Substitutions in a minibinder against a PadR family transcriptional regulator from Mycoplasmatota

Target sequence: MNSQFKKGIIEMCVMAVVSHKDMYGFAVIEQIAREIDVNENTIYPILRRLTTAGYFDTYMEPTGVGAPRKYYRITELGKEKSREYADEWSKFLTGVFKLLGGTQA

Starting binder sequence: SSMSEEELRRELERLIKELKELAKRQKDPIIRELGLMAVPVFGVIRNLGVDLERAIRQAREIIRFLKSQ

Predicted starting complex, target first:
């Protein structure tokens, strides 16, 4: 499988997870790793890229003792981008499955 | 329809789970990967709550195909 194609799917997973609720970076890794073989070397660059693009922002949450945790939150721009991605991918996948089934609606 | 947004989200969540299970069972690795790709896509739509009725129809179409294999 093409590595760029695989990164696109993982990026959608990150957007899905964070769009559900604000998440600490390692929590994103743990949730996705339940289903897909990923690690911090894959997920943290995606989180950084999406944050730099303005699709996520971040805030710090105190933990009582020690360093605070960094949480990722989807922005309004991120919600718009997620909708665009989901529309594009859903059209593509639905079209592919229609062709594989050889049937018309 | 009179289905609430929450009812539509629950239905889409159910379809996502069924889609994932059907896709995992596919012997053809290409069909398996394509089916598994649909999971996060519908997950984003469910979380955003936009066009849930369309997403439900799309998910049902994919499920029908996977069941026919």
């Amino acid at each position: 499988m093409n590595s760029q194609f695989k990164k696109g799917i993982i990026e959608m997973c990150v957007m899905a997870v964070v769009s559900h609720k604000d998440m600490y970076g390692f929590a994103v890794i743990e949730q996705i790793a339940r289903e897909i073989d990923v690690n911090e070397n894959t997920i943290y660059p995606i989180l950084r890229r999406l944050t730099t693009a303005g699709y996520f922002d971040t805030y710090m949450e105190p933990t009582g003792v020690g360093a605070p945790r960094k949480y990722y939150r989807i922005t309004e721009l991120g919600k718009e981008k997620s909708r665009e991605y989901a529309d594009e991918w859903s059209k593509f996948l639905t079209g592919v499955f229609k062709l594989l089934g050889g049937t018309q609606a | 329809s009179s289905m609430s947004e929450e009812e539509l989200r629950r239905e889409l969540e159910r379809l996502i789970k069924e889609l994932k299970e059907l896709a995992k069972r596919q012997k053809d690795p290409i069909i398996r990967e394509l089916g598994l790709m649909a999971v996060p896509v519908f997950g984003v739509i469910r979380n955003l709550g936009v066009d849930l009725e369309r997403a439900i129809r799309q998910a049902r179409e994919i499920i029908r195909f996977l069941k026919s294999q």

All structures and effects on binding described here were computed, not measured.

(1) M37S, in the binder's second helix, was predicted to be helpful. Met37 had lain against the target's Phe5, Ile9, Trp89 and Leu93, of which the shorter Ser37 reached only Phe5 and Ile9. Elsewhere, binder Phe42 and Gln58 came into contact with target Ser90, and binder Ile62 with target Thr94. Methionine would ordinarily suit such nonpolar surroundings, but removing its bulk may have let the binder's helices settle closer to the target. This candidate became the working design.

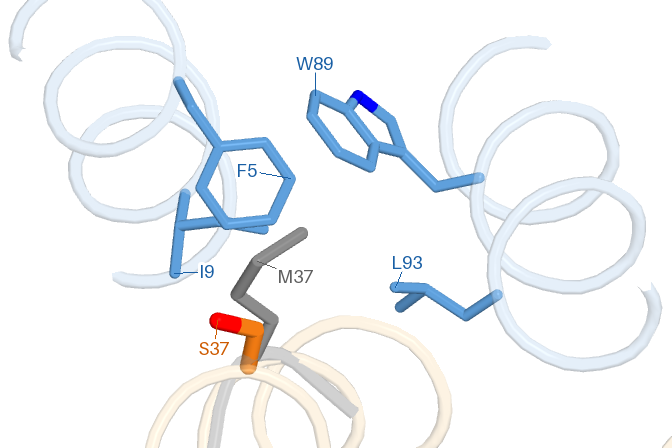
M37S beside target Phe5, Ile9, Trp89 and Leu93, with the old side chain in gray, the new one in orange and the target's residues in blue. Throughout, dashed lines are the polar contacts of just the one model drawn; the discussion ignores those that don't recur across predictions.

(2) With L34I, also in the second helix, the binder was predicted to bind much more weakly. Leu34 had touched the target's Met1, Phe5 and Phe97, whereas the candidate could not be placed reliably on the target. Isoleucine matches leucine in size but branches next to the backbone, so shape probably mattered here as well as hydrophobicity. Leu34 was retained.

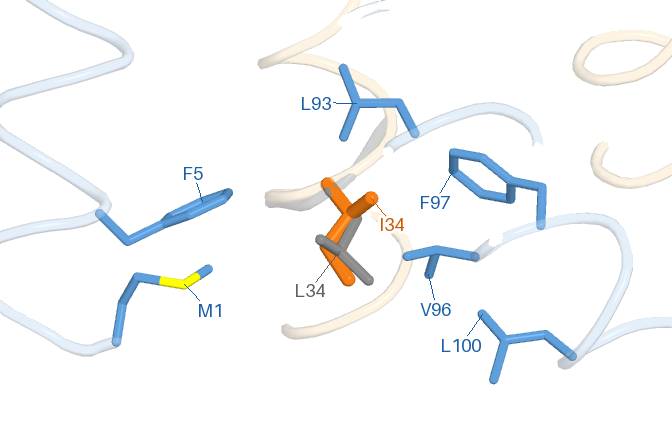
L34I near target Met1, Phe5 and Phe97.

(3) P40W, midway along the second helix, was predicted to be harmful. Pro40 had rested on target Met12 and Cys13. Trp40 kept Cys13 and reached the target's Glu35 and Ile36, but left Met12. Binder Val44 also lost target Met12 and Met15, and binder Phe42 lost target Ser90. The large indole ring may have propped the helix away from a surface that the compact proline fitted closely. The substitution was discarded.

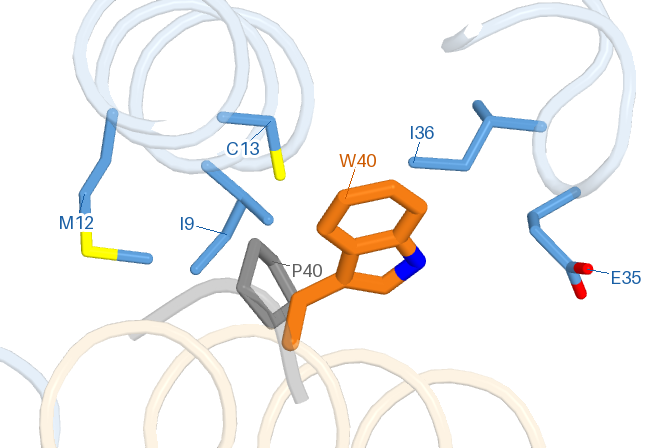
P40W with target Met12, Cys13, Glu35 and Ile36.

(4) The E33L candidate was predicted to bind more tightly. Early in the binder's second helix, Glu33 had touched only target Met1, while Leu33 met Phe5 as well. A salt bridge also appeared between Lys24 of the binder's first helix and target Glu35. A medium-sized nonpolar side chain probably suited the methionine and the aromatic ring better than a carboxylate did. E33L joined M37S in the working design.

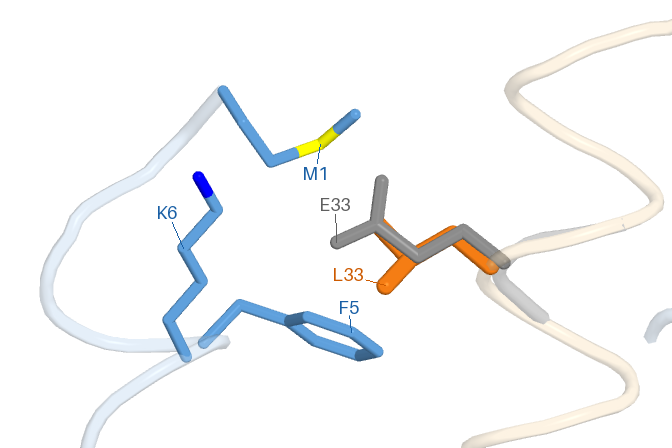
E33L beside target Met1, Phe5 and Lys6.

(5) P40D was predicted to be very harmful. The model gave no dependable arrangement of the complex once Pro40, which had contacted target Met12 and Cys13, was replaced. Aspartate is small, but burying its charge against these sulfur-containing side chains would be costly. Together with the tryptophan result, this suggested that the site called for a residue both compact and nonpolar. Pro40 stayed.

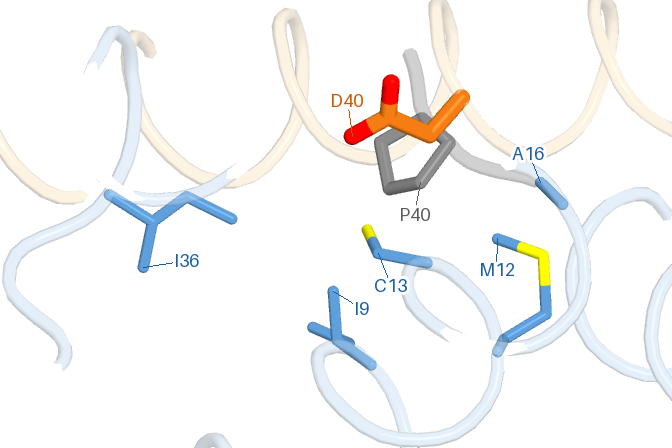
P40D among target Ile9, Met12, Cys13, Ala16 and Ile36.

(6) V44Y, one helical turn further on, gave a candidate predicted to bind far more weakly. Val44 had sat between two target helices, touching Met12, Met15 and Ala16 on one and Ser82 and Ala86 on the other. With Tyr44 the binder's position on the target became uncertain. The enclosed space probably had no room for a phenol ring, and the working design kept valine.

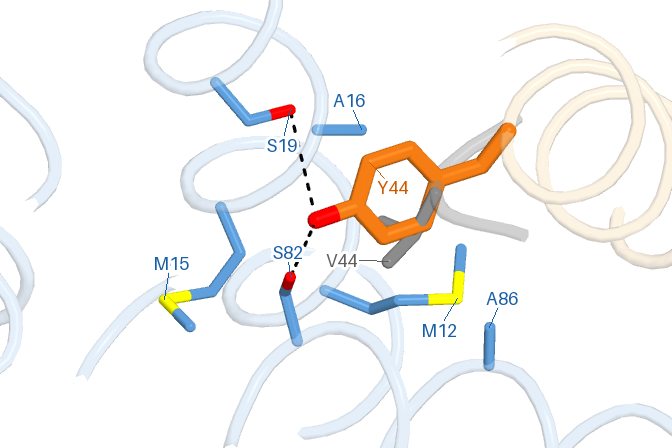
V44Y surrounded by target Met12, Met15, Ala16, Ser82 and Ala86.

(7) G35W, in the binder's second helix, was predicted to be strongly harmful. Gly35 had only grazed target Phe97, and the tryptophan candidate yielded no trustworthy model of the complex. The faint original contact did not explain so large an effect. Glycine may have allowed close packing, against the target or within the binder, that the largest side chain prevented. It was left in place.

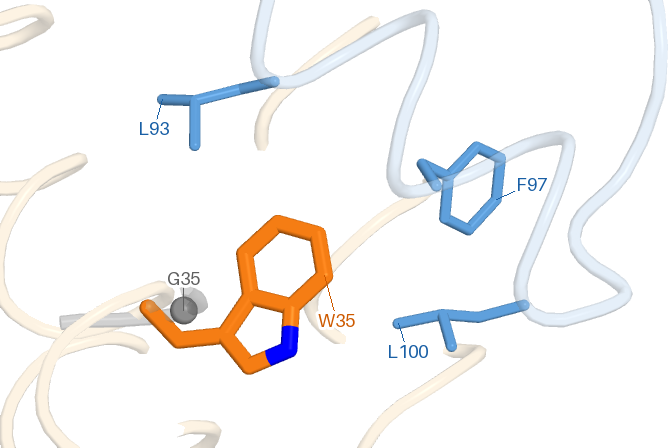
G35W near target Leu93, Phe97 and Leu100.

(8) L33W was predicted to weaken binding. Trp33 preserved the contacts of Leu33 with target Met1 and Phe5 and extended to Lys6 and Ile9. Further along the helix, however, binder Phe42 lost target Ser90 and binder Leu48 lost target Ser19. The extra local surface may have come at the price of shifting the whole helix. Leucine, nonpolar but less bulky, was kept.

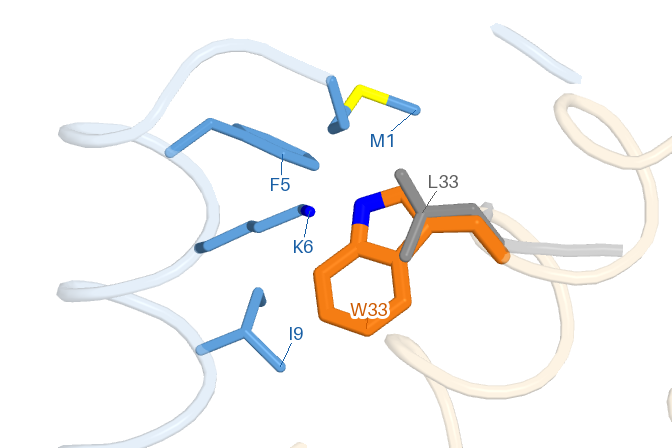
L33W with target Met1, Phe5, Lys6 and Ile9.

(9) A55K, in the binder's third helix, was predicted to be helpful. Ala55 had made no consistent contact with the target, whereas Lys55 lay against target Asp87 and formed a salt bridge with it. Binder Ile62 also gained a contact with target Leu93. The long, positively charged side chain presumably paid off by reaching an acidic partner that alanine could not. The working design now carried E33L/M37S/A55K.

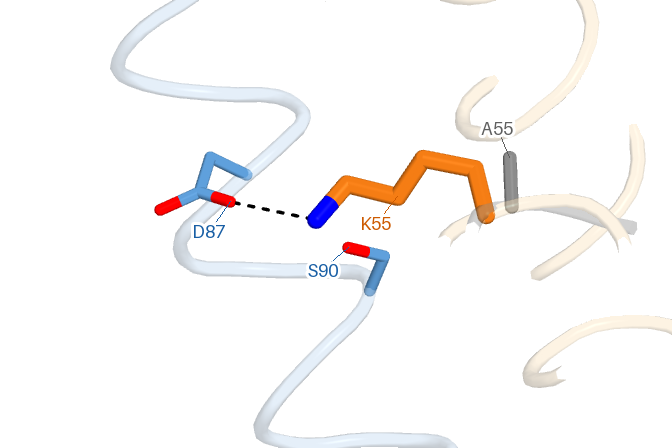
A55K beside target Asp87 and Ser90.

(10) The candidate bearing N47D, near the end of the second helix, was predicted to bind more weakly. Asn47 had hydrogen-bonded to the backbone of target Ala16 and to Ser19, while resting against Ser19 and His20. Asp47 touched and hydrogen-bonded to His20 alone, and binder Val44 lost target Met15. Aspartate has nearly the shape of asparagine but lacks its amide donor, which the backbone carbonyl of Ala16 probably required. Asn47 was retained.

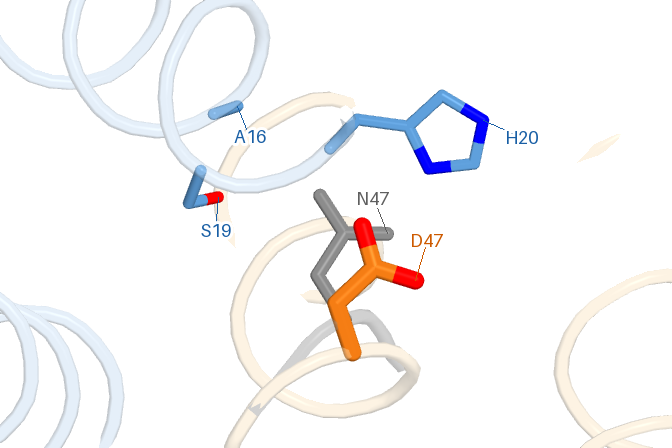
N47D with target Ala16, Ser19 and His20.

(11) For I62F, in the third helix, the prediction was much weaker binding. Phe62 touched the same target residues as Ile62, namely Leu93, Thr94 and Phe97. Binder Gln58 exchanged its packing against target Thr94 for a hydrogen bond, and binder Phe42 lost target Ser90. These modest changes did not account for the size of the effect, although the rigid ring may have crowded a site that isoleucine already filled. The substitution was not adopted.

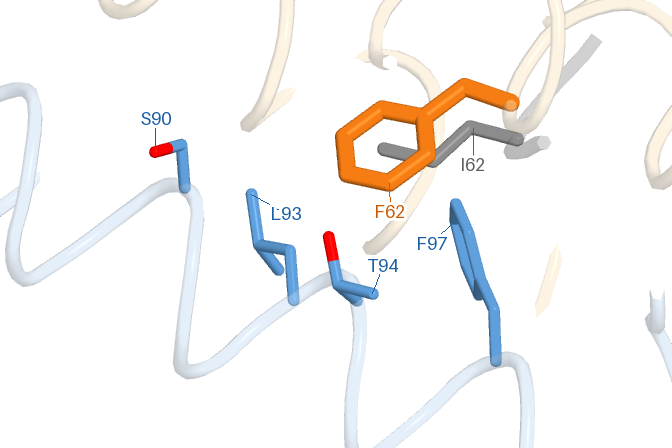
I62F against target Leu93, Thr94 and Phe97.

(12) K24R, in the first helix, was predicted to be harmless, leaving binding about the same. Arg24 formed a salt bridge with target Glu35 just as Lys24 had. Either long, positively charged side chain apparently served, and the working design kept lysine.

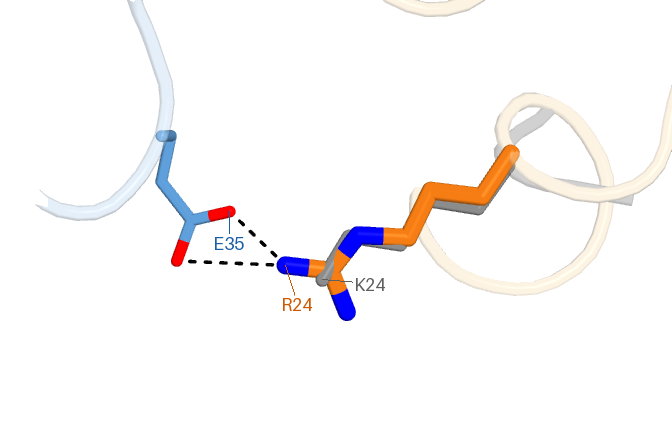
K24R opposite target Glu35.

(13) L34I, now applied to the E33L/M37S/A55K working design, was again predicted to be very harmful. Leu34 had contacted target Phe5 and Phe97, whereas Ile34 kept Phe97 but exchanged Phe5 for Val96. The similar outcome in both backgrounds supported the inference that leucine's shape mattered, perhaps because it could span the two aromatic rings. Leucine again stayed.

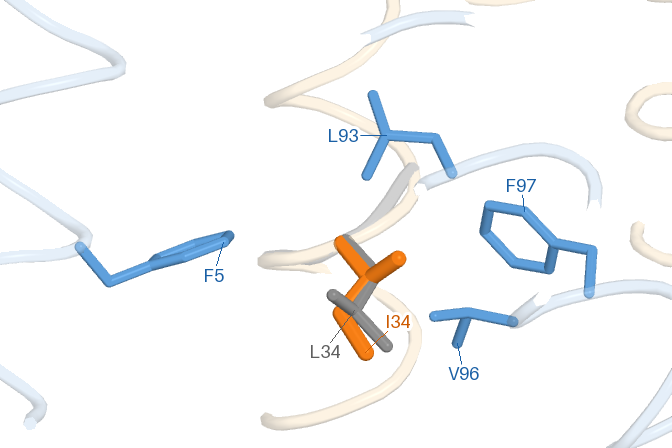
L34I among target Phe5, Leu93, Val96 and Phe97.

(14) N47L was predicted to make the binder bind far more weakly. Leu47 touched only target His20 and could not form the hydrogen bonds that Asn47 had made to Ala16 and Ser19. The salt bridge from binder Lys24 to target Glu35 also disappeared, as did the contacts of binder Val44 with target Met15 and of binder Leu48 with target Ser19. The amide seemed to anchor this end of the helix in a way that a hydrocarbon of similar size could not. The candidate was set aside.

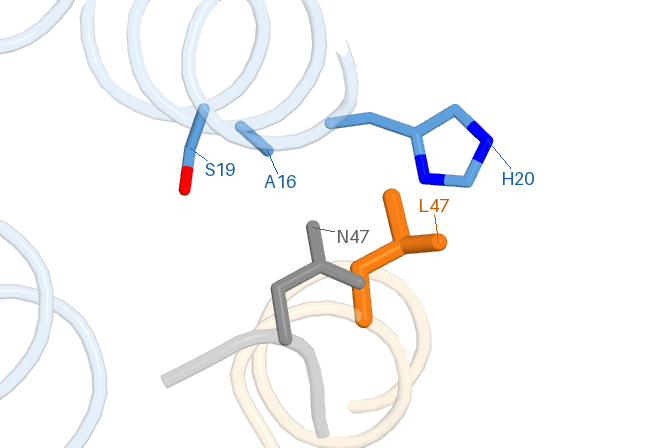
N47L with target Ala16, Ser19 and His20.

(15) Q58R, in the third helix, left predicted binding essentially unchanged. Gln58 had hydrogen-bonded to target Ser90 and touched Thr94. Arg58 kept these interactions, added packing against the target's Ser90 and Lys91, and formed a salt bridge with its Asp87. Binder Glu61 also reached target Thr94. The additions may have brought little because binder Lys55 already paired with Asp87 and target Lys91 placed a like charge nearby. Gln58 remained.

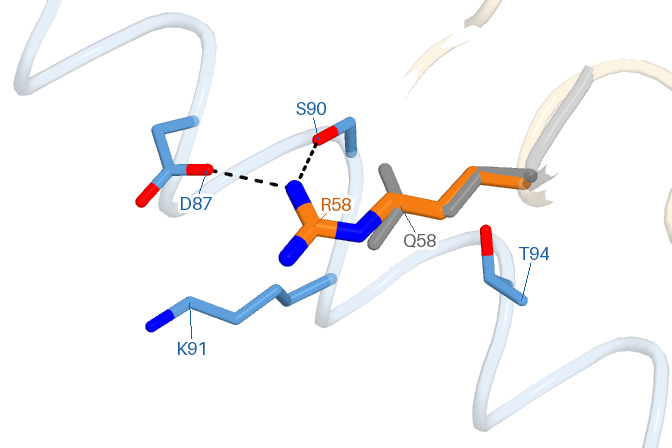
Q58R with target Asp87, Ser90, Lys91 and Thr94.

(16) N47S was predicted to be harmful. Ser47 only brushed target Ser19 and His20, and the hydrogen bonds of Asn47 were gone. Serine can donate a hydrogen bond but was probably too short to do so here. The three substitutions at this position together suggested a need for both the reach and the donor group of asparagine, which was kept.

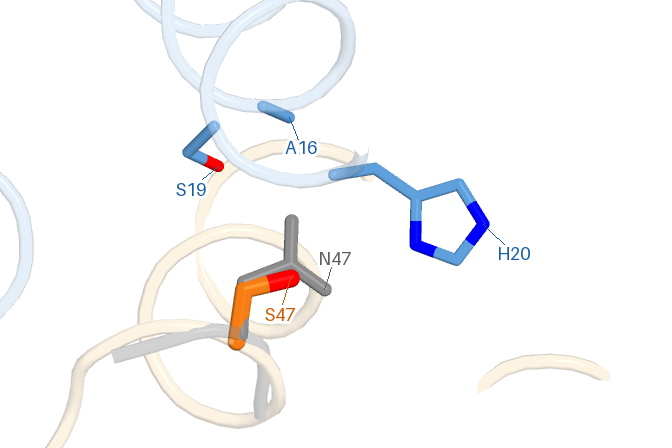
N47S near target Ala16, Ser19 and His20.

The best design overall was E33L/M37S/A55K. It was predicted to bind much more tightly than the starting binder, and its interface was modelled with confidence.

Final binder sequence: SSMSEEELRRELERLIKELKELAKRQKDPIIRLLGLSAVPVFGVIRNLGVDLERKIRQAREIIRFLKSQ

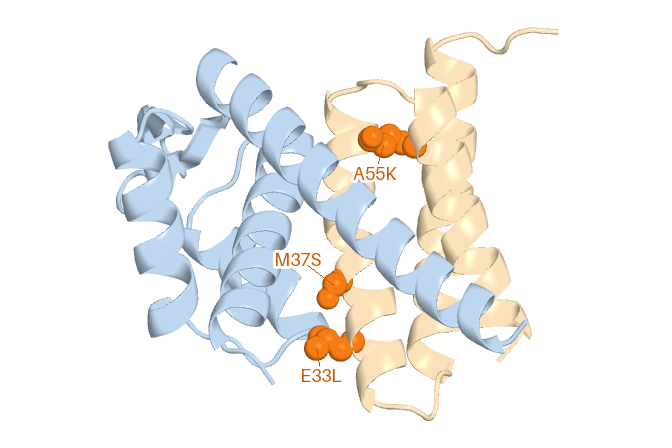
The whole final complex, with the target in pale blue, the binder in pale orange and the side chains at the E33L/M37S/A55K substitutions as orange spheres.

The predictions favored a binder whose second helix lay closely along the target's largely nonpolar helical surface. They favored leucine at binder positions 33 and 34, facing target Met1, Phe5 and Phe97, and small residues at the center: Gly35, Ser37 beside target Phe5 and Ile9, Pro40 on target Met12 and Cys13, and Val44 between target Ala16 and Ala86. In the third helix, isoleucine was preferred to phenylalanine at position 62, against target Leu93, Thr94 and Phe97. Binder Val41, Ile45, Leu48 and Phe65 also contributed packing in the model but were not varied.

Around this core, the predictions favored specific polar partners: the amide of binder Asn47 for target Ala16 and Ser19, and a lysine at binder position 55 for target Asp87. Lysine and arginine served about equally at binder position 24, opposite target Glu35, as did glutamine and arginine at position 58, opposite target Ser90. The changes to avoid, by these predictions, were aromatic bulk at binder positions 33, 35, 40, 44 and 62, isoleucine at 34, a negative charge at 40, and loss of the amide at 47. Touching more target residues did not by itself improve predicted binding.